Client: A tryptophan sits on a strand at this site on the single-stranded DNA-binding protein from a Chloroflexota bacterium. What suits the surface around it?

The target: MLNKCQIIGHLGADPEMRNSASGALVATFNVAVNYWFRDSDGASQEQTEWYSVVVSGREAELCQQYLFKGSRVYCEGPNRTRQYQTQEGELRYVTELYARSVKFLSPRSASPGTGPSESSFESDGAEPF

The starting minibinder: SRRYRRELLELLERARDYLFKAYDRVAREAGESPAGQRMMELLMRMIVAVSDMIEAVEEAEDD

The predicted pose of the binder on its target:
């Protein structure tokens, strides 16, 4: 049986950090994935899909260090659906991507204090050899 | 060889940025077509491969 989701997108907010019951570090964040299509009138349209991503262990530590609102990221791993109960007692379901591989696609010069790296699209001015 | 490794990392990061620019352009212009979807998959694999190269260079420097 195979369950593998692969996304490239941008963080909607800084990662939230917590520890699991076993004490492992856990990072959670939402990733915006855009796609474009033409409607029946031929006009260009854009839609955004949001993915809830969960990362644990050493990769979560790296997410804390390298990811912030607007960061570009690749995430790969299984989707899992879990249920929880609201304060009103309603059952709700959430699907999360449990990322086993995370690649940080923003420039490394973008430190945690600089915010989202818009300049990564403008880095084509780098000098050649 | 520390200067060599730093220069290699800068080149690989630049290459990855260009691969993402191509990925983004295909997604915007042709993302719903079968050919565009195939190109995006190939570009995504290249982005991941370059990211693995960057990690390998960084790990060798730590040894």
């Amino acid at each position: 049986m195979l369950n593998k989701c692969q996304i490239i997108g941008h963080l909607g907010a800084d990662p939230e950090m917590r520890n699991s019951a076993s004490g492992a570090l856990v990072a959670t964040f939402n990733v915006a994935v855009n796609y474009w299509f033409r409607d029946s009138d031929g006009a260009s349209q854009e839609q955004t899909e949001w993915y809830s991503v969960v990362v644990s262990g050493r990769e979560a530590e790296l997410c804390q260090q390298y990811l912030f609102k607007g960061s570009r990221v690749y995430c790969e791993g299984p989707n899992r659906t879990r249920q929880y109960q609201t304060q009103e007692g309603e059952l709700r379901y959430v699907t999360e991507l449990y990322a086993r591989s995370v690649k940080f696609l923003s420039p490394r010069s973008a430190s945690p204090g600089t915010g989202p790296s818009e300049s990564s699209f403008e880095s084509d001015g780098a000098e050649p050899f | 060889s520390r200067r060599y490794r730093r220069e290699l990392l800068e080149l690989l990061e630049r290459a990855r940025d260009y691969l993402f620019k191509a990925y983004d352009r295909v997604a915007r212009e042709a993302g719903e077509s079968p050919a565009g979807q195939r190109m995006m998959e190939l570009l995504m694999r290249m982005i991941v491969a370059v990211s693995d190269m960057i990690e390998a260079v960084e790990e060798a420097e730590d040894d």

Consultant: The binder's 63 residues form two helices joined by a loop. All structures and binding effects here, however plausible, are computed rather than measured.

Client: The first round puts glutamate in place of the binder's Tyr23, alanine in place of Glu32 and phenylalanine in place of Ile47.

Consultant: The modelled interaction gets much weaker. The original residues touch target Ile8, Phe37 and Leu105, respectively. A charge beside Ile8 may be costly, but the variant has no reliable pose to inspect.

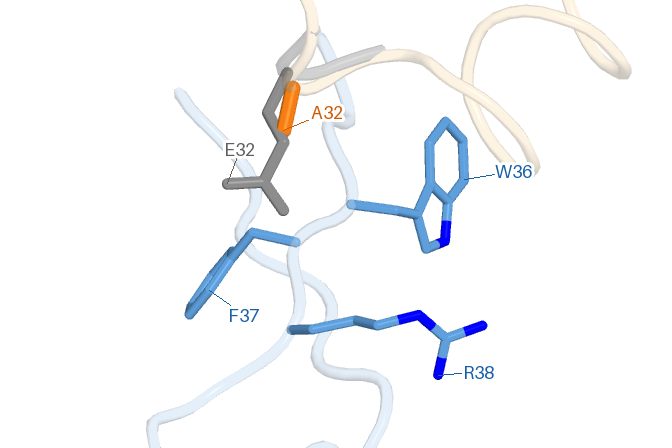
Alanine in place of Glu32, overlaid on the earlier pose (old side chain gray, new orange), with target Trp36, Phe37 and Arg38 in blue. Throughout, dashed lines are the polar contacts of just the one model drawn; the description keeps to bonds found in a majority of the models.

Client: And leucine in place of both Arg14 and Arg28, with tryptophan in place of Phe20?

Consultant: Far inferior by the score. On the first helix, Phe20 originally rests against target Ile8 and Arg72, and Arg28 against target Trp36, while Arg14 has no steady partner. Tryptophan may be too bulky, though the new placement is uncertain.

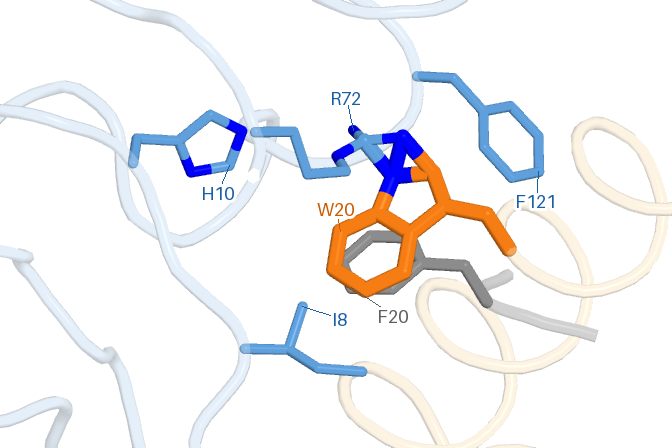
Tryptophan in place of Phe20, near target Ile8, His10 and Arg72.

Client: What about tyrosine in place of Phe20, leucine in place of Lys21 and aspartate in place of Arg28?

Consultant: That is predicted to be deleterious. Leucine cannot keep Lys21's salt bridge to target Asp124, and aspartate lacks Arg28's reach toward target Trp36. Without a dependable pose, the cause stays open.

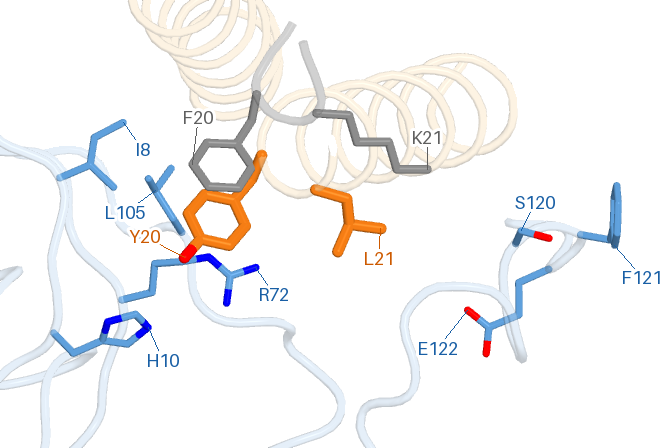
Tyrosine and leucine in place of Phe20 and Lys21, near target Ile8, Arg72 and Phe121.

Client: Isoleucine in place of Glu32, alone?

Consultant: The modelled interface deteriorates. The binder shifts, and this loop position goes from touching target Phe37 to touching Trp36 and Arg38 as well. The wider contact doesn't explain the loss.

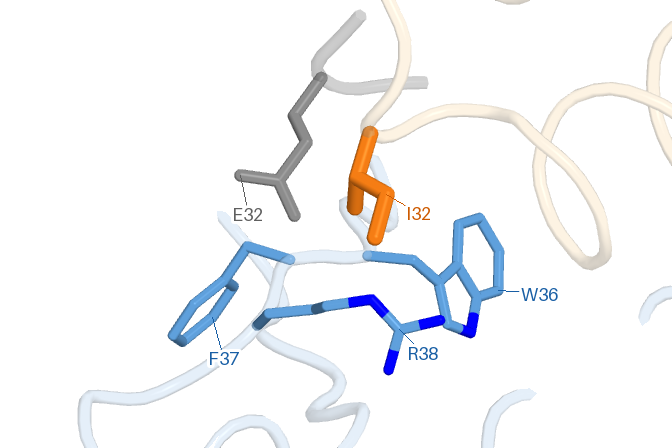
Isoleucine in place of Glu32, beside target Trp36, Phe37 and Arg38.

Client: Arginine in place of Ala15?

Consultant: It is computed to be favorable, and this becomes the working design. Neither residue at this first-helix position steadily touches the target. The pose moves, but the contacts offer no explanation.

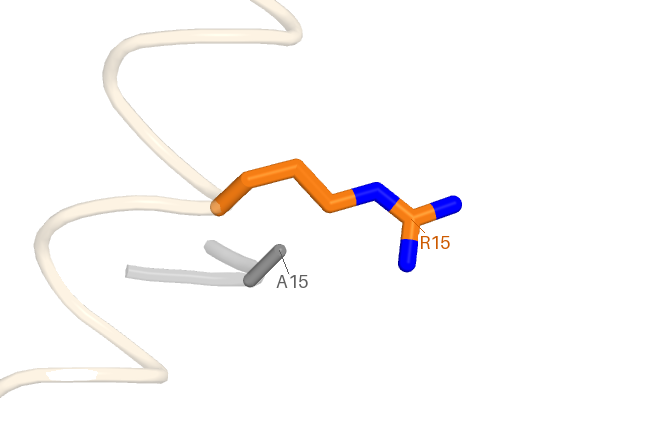
Arginine in place of Ala15, with no target residue close enough to draw.

Client: Next comes arginine in place of both Glu10 and Leu11, with leucine in place of Arg16.

Consultant: The modelled interaction gets stronger, so all three stay. Leu16 gives up arginine's hydrogen bond to the target's Phe104 backbone but still meets Leu105, plausibly a good hydrophobic match. Positions 10 and 11 make no lasting contact, while binder Glu13 trades its salt bridge with target Arg108 for a backbone hydrogen bond. No single replacement can take the credit.

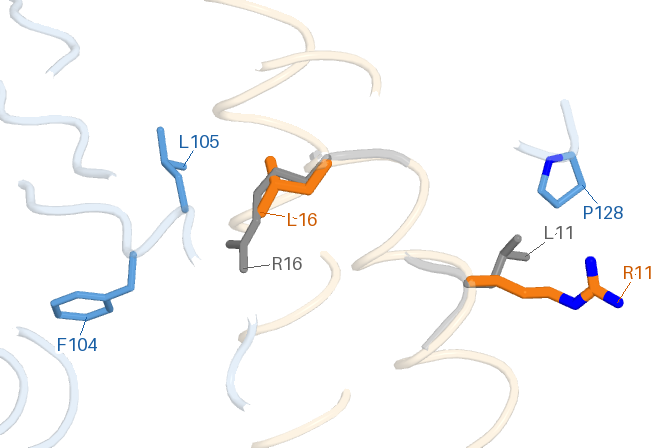
Leucine and arginine in place of Arg16 and Leu11, with the old binder overlaid on the new pose, near target Phe104 and Leu105.

Client: Tyrosine in place of both Glu13 and Glu58, plus alanine in place of Asp62?

Consultant: The modelled interface deteriorates sharply. Tyr13 lies against target Ser106 and Pro107, and position 62 stays free. Tyr58 still meets target Arg108 but without the salt bridge, and binder Asp24 nears the like charge of target Glu46. Poorer charge pairing may contribute.

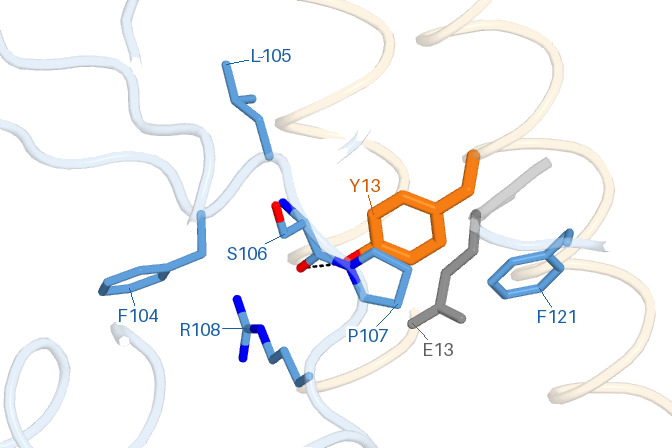
Tyrosine in place of Glu13, near target Ser106, Pro107 and Arg108.

Client: How about leucine in place of Phe20, arginine in place of Leu42 and alanine in place of Ser51?

Consultant: Superior by the score, and all three join the working design. Leu20 keeps only target Leu105 among phenylalanine's partners. On the second helix, Ala51 meets target Lys103 as serine does, and position 42 remains unengaged. The binder resettles, with its Asp24 taking over from Asp17 in a salt bridge to target Arg72, which may help.

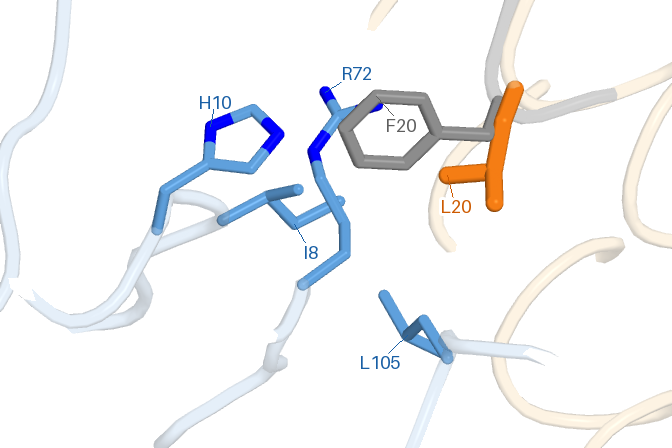
Leucine in place of Phe20, near target Ile8, Arg72 and Leu105.

Client: What does tyrosine in place of Glu13 do by itself?

Consultant: It is predicted to be roughly neutral and isn't kept. Glutamate only grazes target Arg108, while tyrosine, in a shifted pose, leans on target Pro107 with no evident benefit.

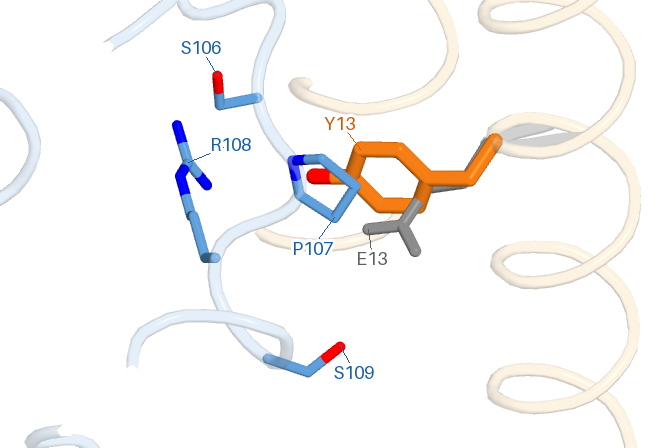
Tyrosine in place of Glu13, beside target Pro107 and Arg108.

Client: And that replacement with isoleucine in place of Met44 and tyrosine in place of Glu58?

Consultant: The modelled interaction gets weaker. Tyr13 meets target Ser106 and Pro107. Ile44 only skims target Ile8 and Tyr74, where methionine nestles, and Tyr58 forfeits the salt bridge to target Arg108. Given the previous round, these last two changes are the likelier causes.

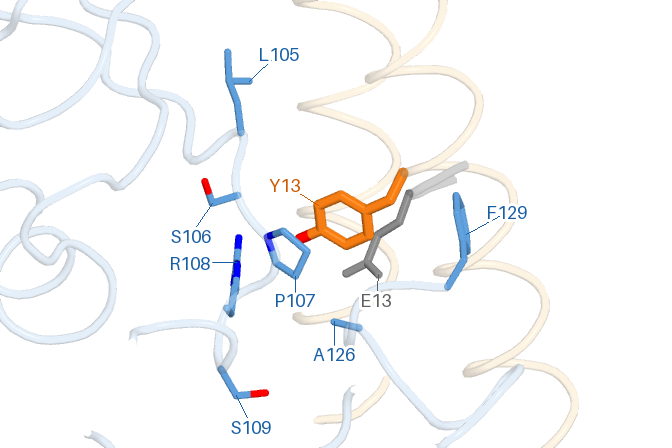
Tyrosine in place of Glu13, near target Ser106 and Pro107.

Client: Tryptophan in place of Asp24?

Consultant: That is computed to be unfavorable. The salt bridge to target Arg72 disappears, the binder moves, and tryptophan finds no steady partner. This suggests the charge pair matters.

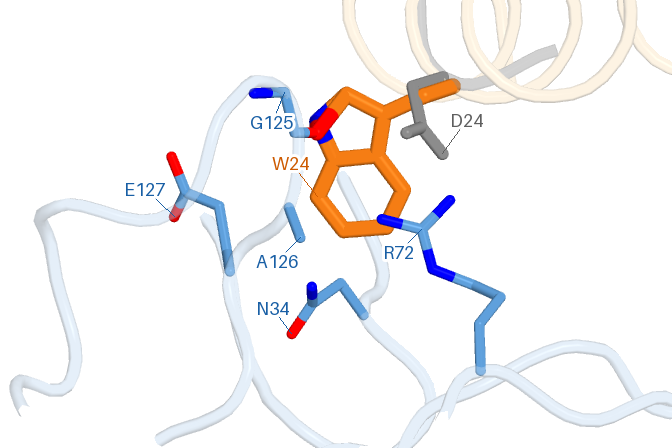
Tryptophan in place of Asp24, near target Asn34 and Arg72.

Client: Phenylalanine in place of Glu13, valine in place of Leu16 and alanine in place of Glu58?

Consultant: By the score, that is far inferior. Phe13 spreads over target Leu105 through Pro107, and Val16 still reaches Leu105, but Ala58 leaves target Arg108 for Phe129. Binder Leu20, Tyr23 and Asp24 also lose their former partners, so the wider rearrangement may be responsible.

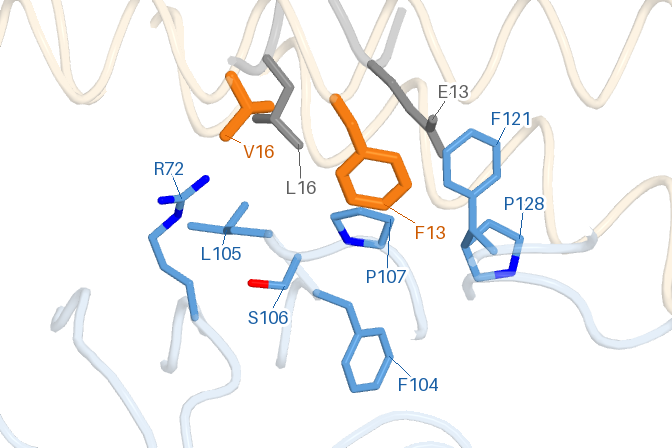
Phenylalanine and valine in place of Glu13 and Leu16, near target Leu105, Ser106 and Pro107.

Client: Glutamate in place of Asp24, leucine in place of Ala27 and tryptophan in place of Glu55?

Consultant: The set is predicted to be strongly deleterious, with no trustworthy pose. In the working design, these positions meet target Arg72, Trp36 and Lys103, respectively. Added bulk or the loss of Glu55's salt bridge could be to blame.

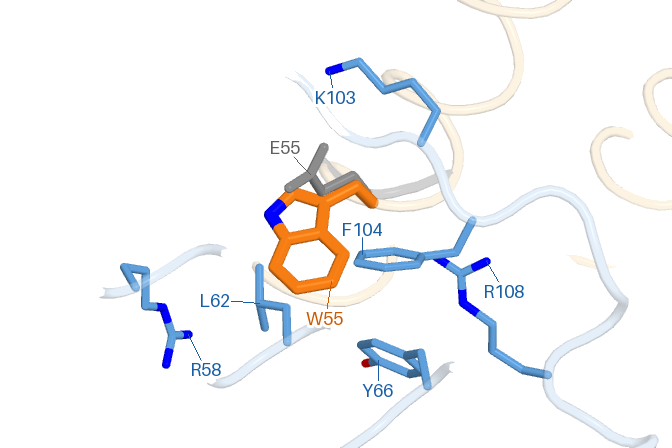
Tryptophan in place of Glu55, overlaid on the earlier pose, near target Tyr66 and Lys103.

Client: Then histidine in place of Asp24, isoleucine in place of Ala27 and arginine in place of Glu55?

Consultant: The modelled interaction gets far weaker. Ile27 retains contact with target Trp36, but the salt bridges from positions 24 and 55 vanish. His24 hardly reaches target Arg72, and Arg55 sits near target Arg58, where repulsion is likely.

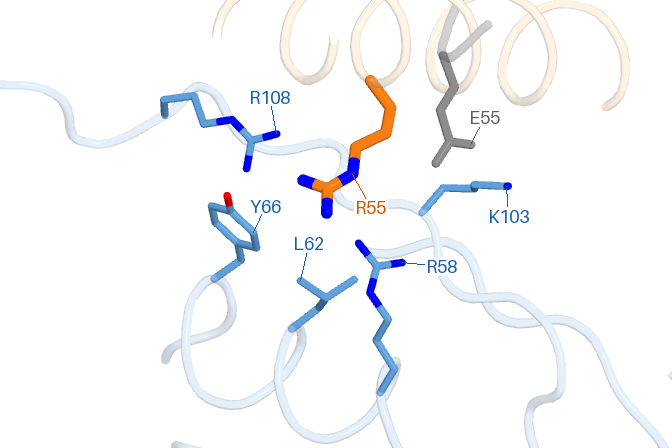
Arginine in place of Glu55, near target Arg58 and Lys103.

Client: Lysine in place of Glu13, with glutamine in place of both Met44 and Asp52?

Consultant: The modelled interface deteriorates. Lys13 has no stable contact. Gln44 keeps methionine's partners, target Ile8 and Tyr74, but is more polar, and Gln52 touches target Lys103 without aspartate's salt bridge. Either glutamine could be costly.

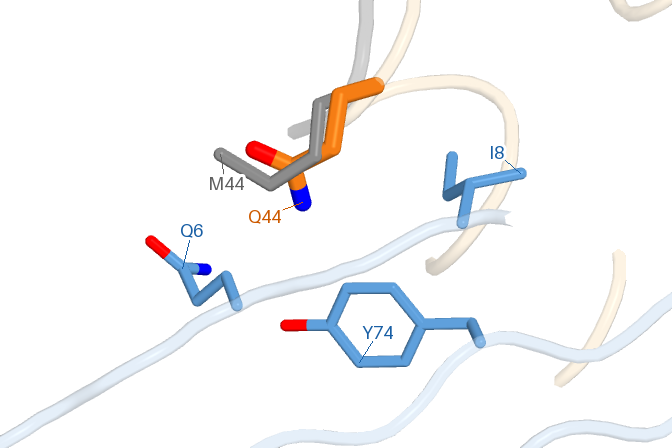
Glutamine in place of Met44, beside target Gln6, Ile8 and Tyr74.

Client: Isoleucine in place of Glu13, with tyrosine in place of both Leu20 and Val48?

Consultant: Inferior by the score. Ile13 brushes target Pro107, while Tyr48 keeps target Tyr74 and adds Lys103 and a hydrogen bond to Ser101. Tyr20 moves from target Leu105 to Ile8 and Arg72, and binder Asp24 loses its salt bridge, perhaps outweighing the gains.

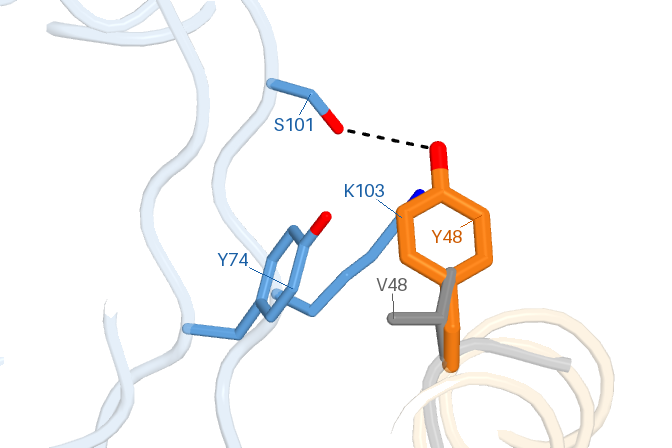
Tyrosine in place of Val48, beside target Tyr74, Ser101 and Lys103.

Client: Isoleucine in place of both Leu20 and Glu55, with aspartate in place of Glu32?

Consultant: This is computed to be highly unfavorable, and the placement is unresolved. Isoleucine cannot form Glu55's salt bridge with target Lys103, and the shorter aspartate might miss Glu32's hydrogen bond to the target's Arg38 backbone.

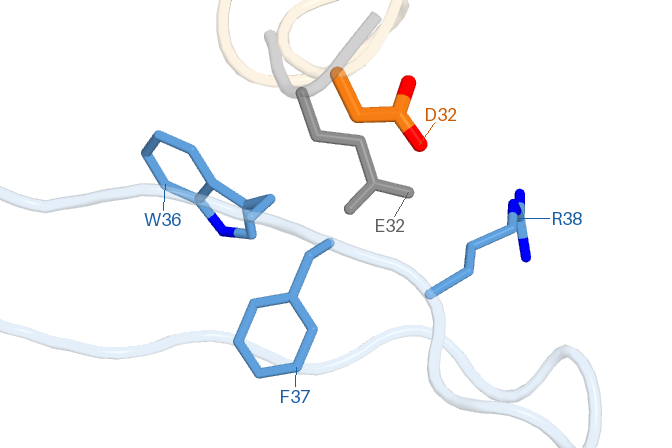
Aspartate in place of Glu32, overlaid on the earlier pose, near target Phe37 and Arg38.

Client: Which design comes out best?

Consultant: The one carrying Arg10, Arg11, Arg15, Leu16, Leu20, Arg42 and Ala51, whose modelled interaction is much stronger than at the start, with a confidently predicted interface.

Its sequence: SRRYRRELLRRLERRLDYLLKAYDRVAREAGESPAGQRMMERLMRMIVAVADMIEAVEEAEDD

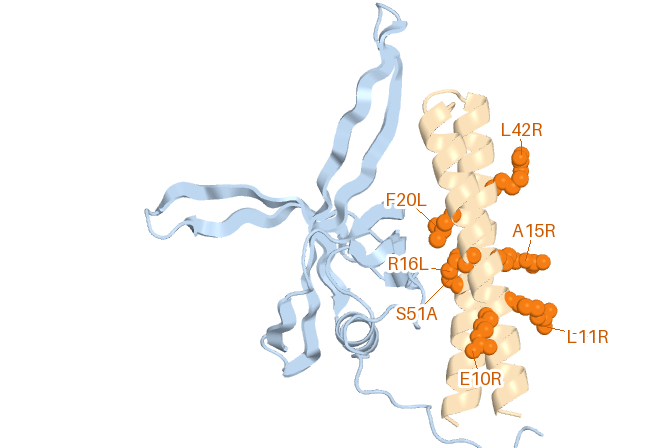
The final complex, with the target pale blue, the binder pale orange and changed side chains as orange spheres.

Client: So what does this target want?

Consultant: The predictions favor a hydrophobic center bordered by acidic residues. Binder Leu16, Leu20 and Ile47 gather around target Leu105, while Tyr23, Met44 and Val48 cover target Ile8 and Tyr74. Binder Ala27 and Arg28 lie against target Trp36, with Glu32 reaching target Phe37 and Arg38.

For the target's basic residues, they favor binder Asp24 opposite Arg72, Asp52 and Glu55 opposite Lys103, and Glu58 opposite Arg108, although only Asp24 among these is tested alone. They disfavor trading those acids for neutral or positive side chains and, more tentatively, aromatics at binder position 20 or polar or branched residues at 44. Extra contact alone doesn't ensure a stronger predicted interaction.